The binder covers a patch of helix, strand and loop on a DUF6894 domain-containing protein from Methylobacterium, a surface where charged and hydrophobic side chains lie close together. It is an antibody Fv, and its heavy and light chains are each numbered sequentially rather than by an antibody convention. All structures and effects on binding described here are computed estimates that have not been tested by experiment.

Target sequence: MPRYYLDLHDEQSTTRDTVGIECADGDAVGVMANRLLAEVAAHEPIIAGQKTLLASVRDEAGHVVYASTLNLTGTRVQIPAKVPPTQVILQVA

Starting Fv: VH: QVQLVQSGAEVKKPGASVKVSCKAFGYKFYKYQIHWVRQAPGQGLEWVGWIIPALGITNYAQKFQGRVTMTRDTSISTAYMELSRLRSDDTAVYYCARPDDDTALGGIWGQGTMVTVSS VL: DIQMTQSPSSVSASVGDRVTIACRASESISNDLNWYQQRPGKAPQLLIYAASTLQSGVPSRFSGSGSGTDFTLTINSLQPEDFATYYCQQEKTTTLTFGGGTKLEIK

In the starting model, heavy CDR-H1 reaches from target Leu8 and Asp10 in a strand to Val40 and His43 in a helix, while CDR-H2 meets that helix at target Met32 and Arg35. All three heavy CDRs touch the target loop around Val19, and light CDR-L3 reaches target Arg3. Each mutant is compared with the parent sequence, meaning the best design up to that point.

Heavy Tyr30Gln replaces a CDR-H1 ring that rests against target Val40, His43 and Glu44 and hydrogen-bonds to Glu44. Computed binding is essentially unchanged, and the parent sequence stays. The glutamine touches and hydrogen-bonds to target His43 alone, and heavy Lys31 loses its salt bridge to target Glu44. The new bond may offset the losses, or the lost contacts may count for little.

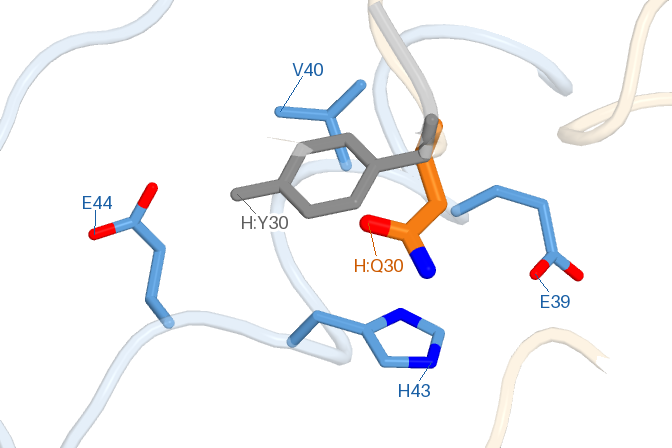
Heavy Tyr30Gln beside target Val40, His43 and Glu44, with the old side chain in gray, the new one in orange and target residues in blue. In every panel, a dashed line is a polar contact in that particular model; the text counts only contacts that most of the models share.

In CDR-H2, heavy Leu55Asn alters a residue that lies against target Arg35 and hydrogen-bonds to it through the binder backbone. The mutant is far inferior by the score and is set aside. It yields no reliable placement on the target, so its contacts cannot be described. Asparagine is close to leucine in size but polar, which suggests that this part of the helix prefers an aliphatic partner.

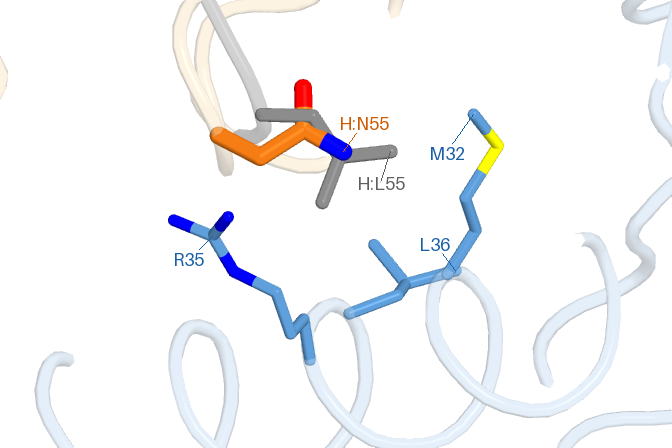
Heavy Leu55Asn with target Met32, Arg35 and Leu36.

Heavy Gln33Tyr changes a CDR-H1 side chain that hydrogen-bonds to target Asp17 and touches Val19 in the same loop. Computed binding goes up sharply, and the swap enters the parent sequence. Tyrosine preserves both interactions and also packs against target Asp17. The likely advantage is a broad, rigid ring that covers more of the loop while still supplying a hydrogen-bond donor.

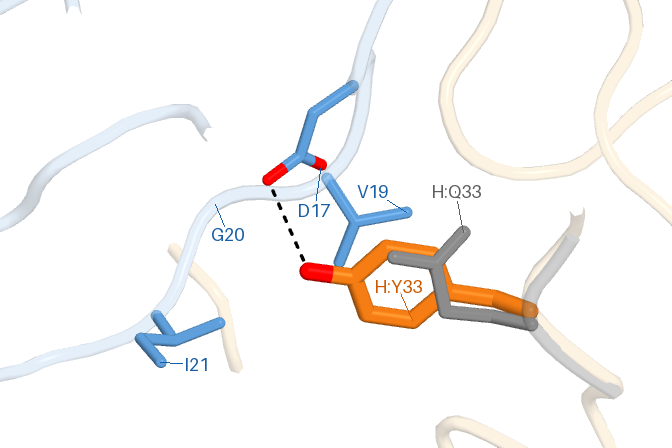
Heavy Gln33Tyr with target Asp17, Val19, Gly20 and Ile21.

Heavy Tyr30Phe removes the hydroxyl from the tyrosine that contacts target Val40 and His43 and hydrogen-bonds to Glu44. The swap is computed to be neutral and is not kept. Phenylalanine packs against the same target residues without the hydrogen bond, implying that this bond adds little.

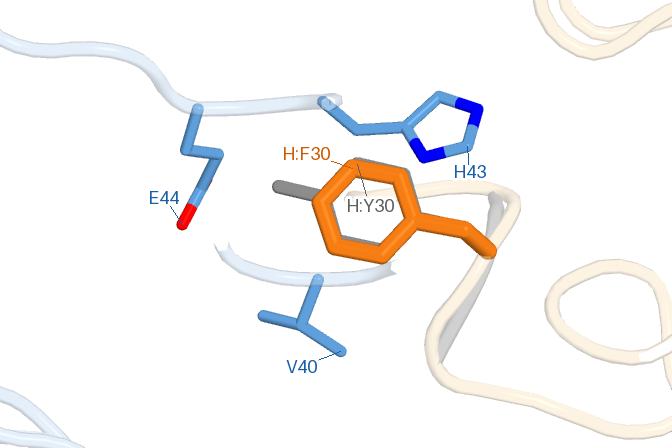
Heavy Tyr30Phe next to target Val40, His43 and Glu44.

Light Thr93Tyr enlarges a CDR-L3 residue that only grazes target Arg3. By the score the mutant is level with the parent sequence, which is retained. The tyrosine hydrogen-bonds to target Arg3, but through its backbone, so the added ring appears to find no useful partner.

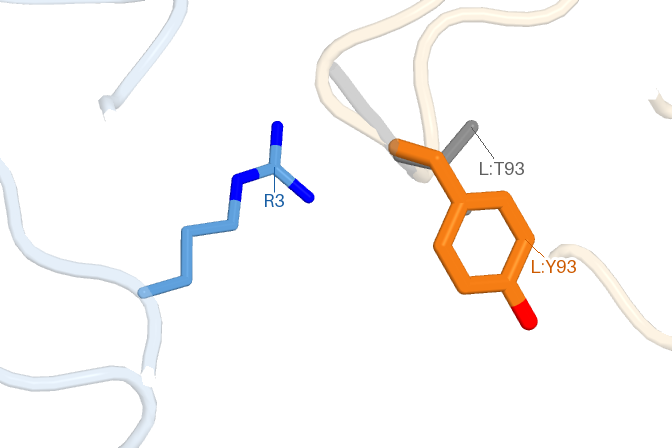
Light Thr93Tyr beside target Arg3.

Heavy Leu55Tyr puts an aromatic ring in place of the leucine, which in the current parent sequence lies against target Arg35 and Leu36 and keeps its backbone bond to Arg35. The swap is computed to be strongly unfavorable, and leucine stays. The bound arrangement is again too uncertain to interpret. Since both a small amide and a large ring fare badly, the site probably depends on the shape of leucine as well as its nonpolar character.

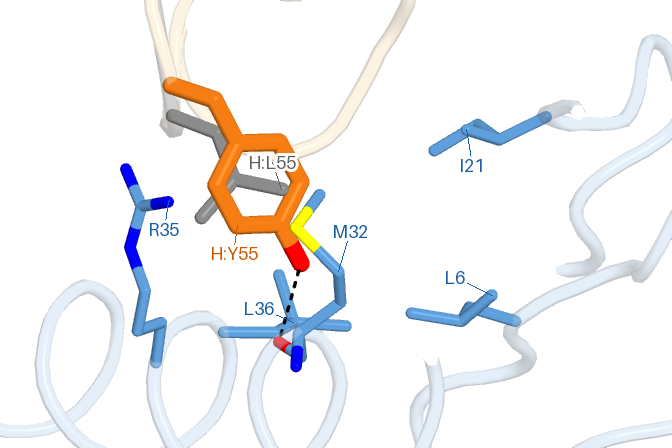
Heavy Leu55Tyr among target Leu6, Ile21, Met32, Arg35 and Leu36.

Heavy Lys31Arg exchanges one positive side chain for another in CDR-H1, where the lysine touches target Leu8 and forms salt bridges with Asp10 and Glu44. The mutant is superior by the score and becomes the parent sequence. Arginine retains these contacts, although it comes near the like charge of target Lys51, and heavy Leu55 gains a contact with target Met32. The broad guanidinium group may span the acidic residues better than the lysine amine does.

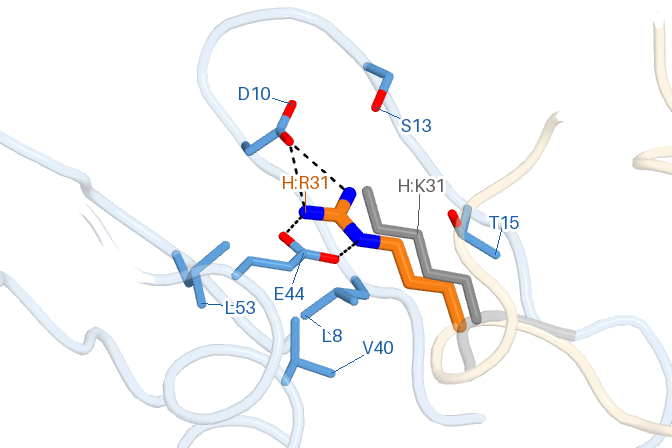
Heavy Lys31Arg with surrounding target residues, including Leu8, Asp10 and Glu44.

The double mutant heavy Tyr32Asn/Asp101Glu replaces a CDR-H1 ring that rests on target Thr15 and lengthens a CDR-H3 acid that skims target Thr14, Thr15, Arg16 and Thr18. Computed binding hardly moves, and neither swap is carried forward. The asparagine only brushes target Thr15, as the glutamate does Arg16 and Thr18. New contacts elsewhere, of heavy Arg31 with target Val40 and light Thr94 with target Glu22, might compensate for the missing ring.

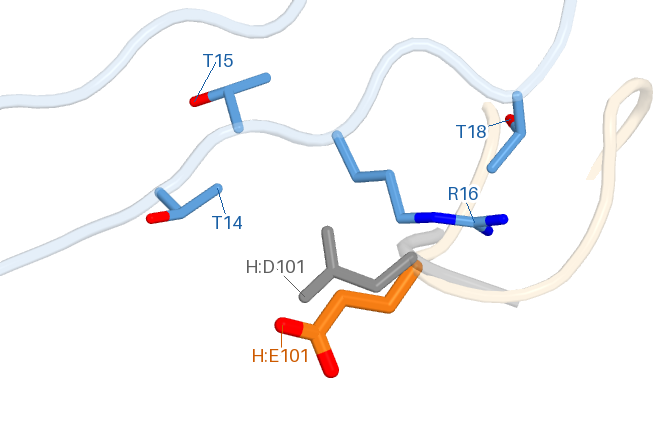
Heavy Asp101Glu near target Thr14, Thr15, Arg16 and Thr18.

Heavy Tyr32Asn on its own isolates the removal of the ring from target Thr15. This mutant also ties with the parent sequence, which stands. Contact with target Thr15 becomes marginal and heavy Tyr33 no longer touches target Ile21, while light Thr94 gains packing and a hydrogen bond with target Glu22. Together, the single and double mutants suggest that the ring is dispensable and that heavy Asp101Glu has little effect.

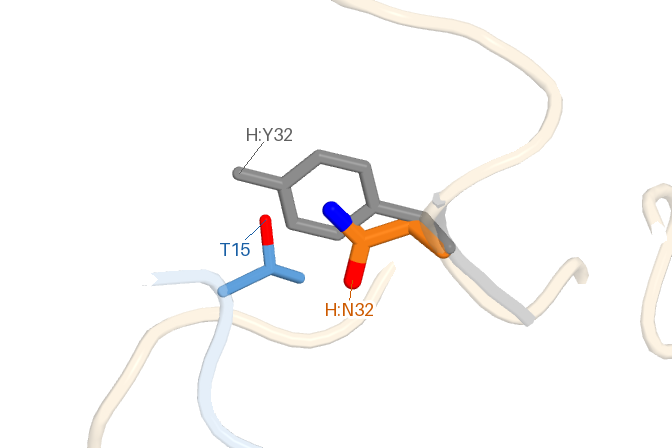
Heavy Tyr32Asn beside target Thr15.

Heavy Asp100Phe substitutes a large hydrophobic side chain for a CDR-H3 acid that makes only glancing contact with target Thr18. Computed binding goes down steeply, and the aspartate is retained. Phenylalanine finds no lasting partner on the target. Heavy Ala104 gains a backbone hydrogen bond to target Thr18, but heavy Tyr33 and Leu55 lose their contacts with target Ile21 and Met32, respectively. The direct contacts do not explain so large a loss, and the aspartate may instead help to shape CDR-H3.

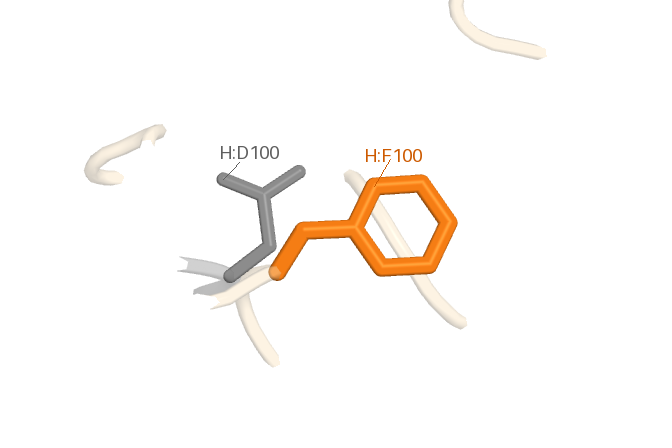
Heavy Asp100Phe, with no target residue near enough to be drawn.

Heavy Tyr33His/Asp100Glu lengthens that same aspartate near target Thr18 and also shrinks the tyrosine, which at this stage covers target Asp17, Val19 and Ile21 and hydrogen-bonds to Asp17 and the backbone of Gly20. The pair is computed to be highly unfavorable and is dropped. Histidine keeps only the contact with target Val19, glutamate has no stable target contact, and heavy Leu55 parts from target Met32. A weaker hold on the target loop is a plausible cause, but either swap, or both, could be responsible.

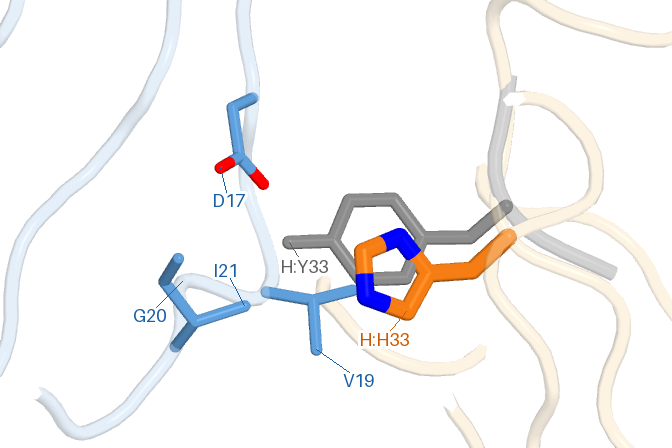
Heavy Tyr33His with target Asp17, Val19, Gly20 and Ile21.

Heavy Lys28Asp reverses the charge of a CDR-H1 residue that lies against target Glu44. By the score this mutant is markedly inferior, so lysine remains. The aspartate sits close to the negative charge of target Glu44, making repulsion the likely reason. Heavy Arg31 is no longer near target Lys51, but the contacts of heavy Tyr33 with target Ile21 and heavy Leu55 with target Met32 also disappear.

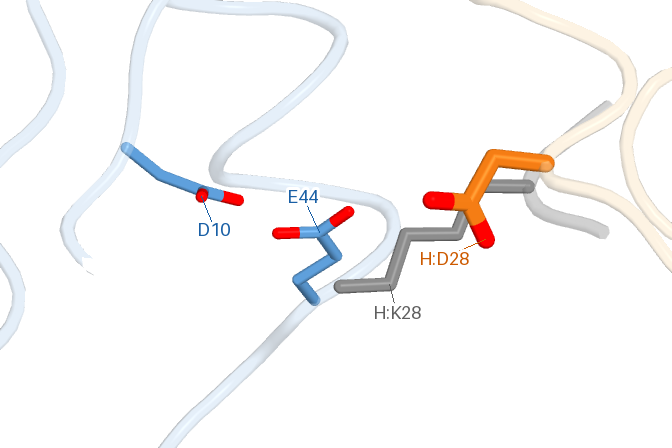
Heavy Lys28Asp near target Asp10 and Glu44.

Heavy Tyr30Ile/Tyr32His replaces two CDR-H1 tyrosines, the first now resting only on target His43 and the second on target Thr15. The combination is computed to be favorable, and both swaps join the parent sequence. Isoleucine contacts target Val40, His43 and Glu44, and histidine maintains the contact with Thr15, although heavy Leu55 loses target Met32. A branched aliphatic side chain may fit the end of the helix more closely, but neither swap is tested alone, so the gain belongs to the pair.

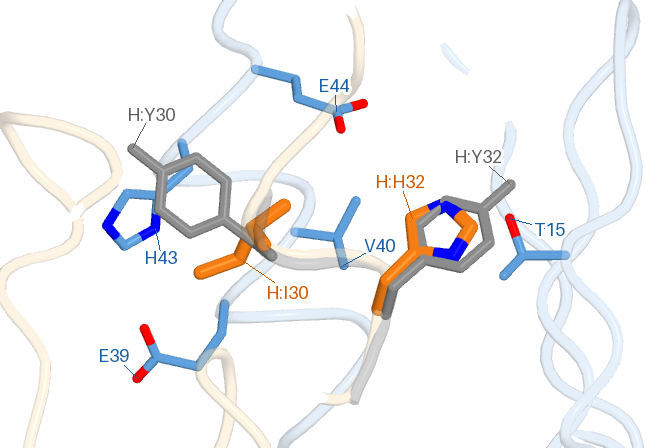
Heavy Tyr30Ile/Tyr32His with target Thr15, Val40, His43 and Glu44.

In CDR-H3, heavy Pro99Ser removes a rigid proline that lightly touches target Thr18 and Val19. Computed binding stays about the same, and proline is kept. Serine makes equally faint contact, but its neighbors engage more closely: the backbone of heavy Asp100 hydrogen-bonds to target Thr18, and heavy Asp101 packs against target Arg16 and bonds to its backbone. The cost of ordering a more flexible loop may cancel these gains.

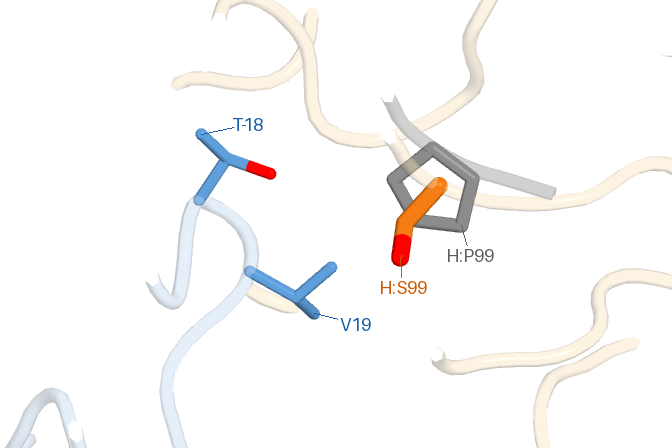
Heavy Pro99Ser beside target Thr18 and Val19.

Heavy Ala54Arg introduces a long, charged side chain at a CDR-H2 position that just reaches target Leu36 and Glu39. Computed binding goes down substantially, and the swap is discarded. Arginine packs against target Leu36, but heavy Leu55 loses its own contact with that residue and heavy Ile30 loses target Val40. The extra bulk probably pushes these neighbors away from the helix.

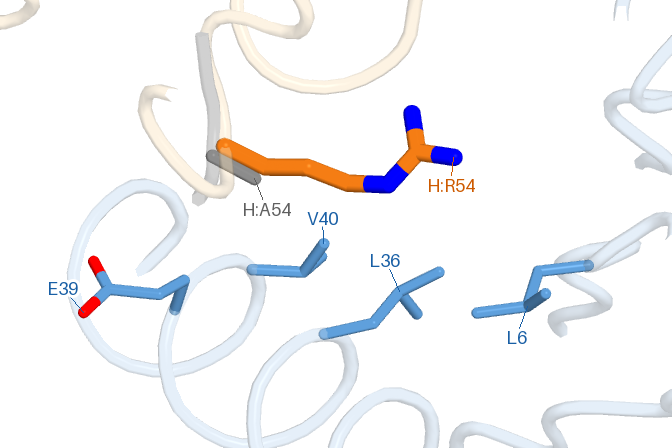
Heavy Ala54Arg among target Leu6, Leu36, Glu39 and Val40.

Light Thr93Trp places the largest aromatic side chain where threonine makes slight contact with target Arg3. The mutant is neither superior nor inferior by the score and is not adopted. Tryptophan likewise only brushes target Arg3. Together with the tyrosine result, this suggests that the side chain here lies outside the productive interface.

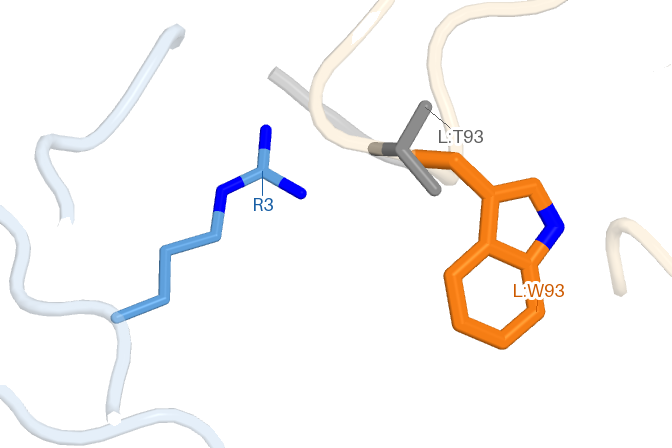
Light Thr93Trp next to target Arg3.

Light Lys92Thr shortens and neutralizes a CDR-L3 residue whose backbone hydrogen-bonds to target Arg3. The computed effect is negligible, leaving the parent sequence in place. Threonine makes the same bond, as is reasonable for an interaction that does not use the side chain.

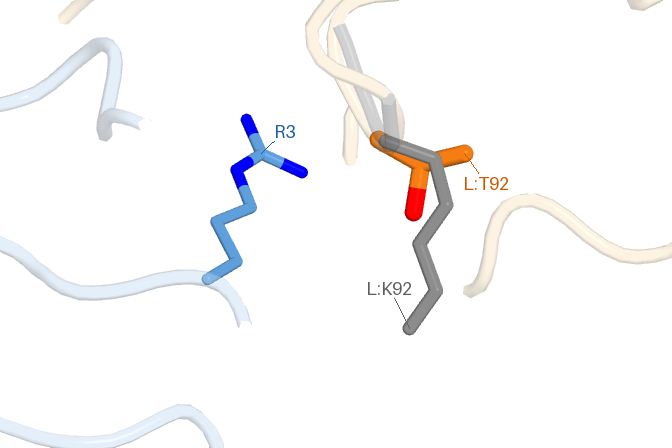
Light Lys92Thr with target Arg3.

The best design of the series carries heavy Tyr30Ile/Lys31Arg/Tyr32His/Gln33Tyr, all in CDR-H1, with the light chain unchanged. It is far superior to the starting Fv by the score, and its interface is predicted with confidence.

Final Fv: VH: QVQLVQSGAEVKKPGASVKVSCKAFGYKFIRHYIHWVRQAPGQGLEWVGWIIPALGITNYAQKFQGRVTMTRDTSISTAYMELSRLRSDDTAVYYCARPDDDTALGGIWGQGTMVTVSS VL: DIQMTQSPSSVSASVGDRVTIACRASESISNDLNWYQQRPGKAPQLLIYAASTLQSGVPSRFSGSGSGTDFTLTINSLQPEDFATYYCQQEKTTTLTFGGGTKLEIK

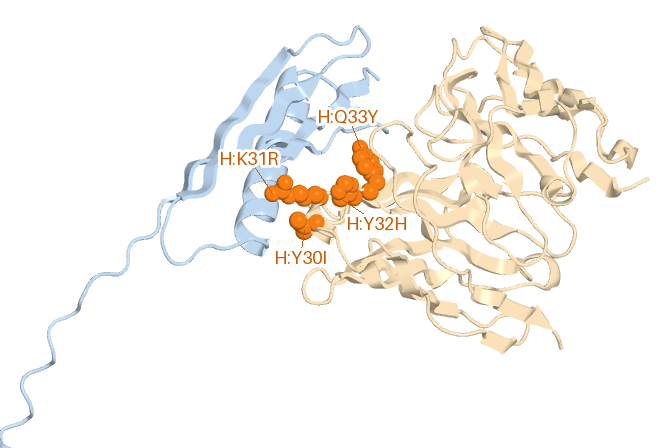
The whole final complex, with the target in pale blue, the binder in pale orange and the side chains that differ from the start as orange spheres.

The predictions favor an interface carried mainly by heavy CDR-H1 and CDR-H2. At heavy position 33 they favor tyrosine, which both covers the target loop at Asp17 and Val19 and hydrogen-bonds to it. Opposite target Asp10 and Glu44 they favor positive charge: arginine over lysine at heavy 31, and lysine at heavy 28, which forms a salt bridge with target Glu44 in the final model. Along the target helix they favor nonpolar side chains of modest size, with leucine at heavy 55 and a small alanine at heavy 54. Heavy Ile30 and His32 are favored as a pair, although both positions tolerate other residues.

The swaps predicted to do most harm are an acid at heavy 28, a bulky charged residue at heavy 54, and an amide or aromatic ring at heavy 55. Heavy Asp100 is also best left alone despite its scant contact, since both mutants that replace it are computed to be much worse, though only phenylalanine is tested singly. The swaps tried at heavy 99 and 101 and at light 92 and 93 leave predicted binding about where it is, even when they add hydrogen bonds to the model.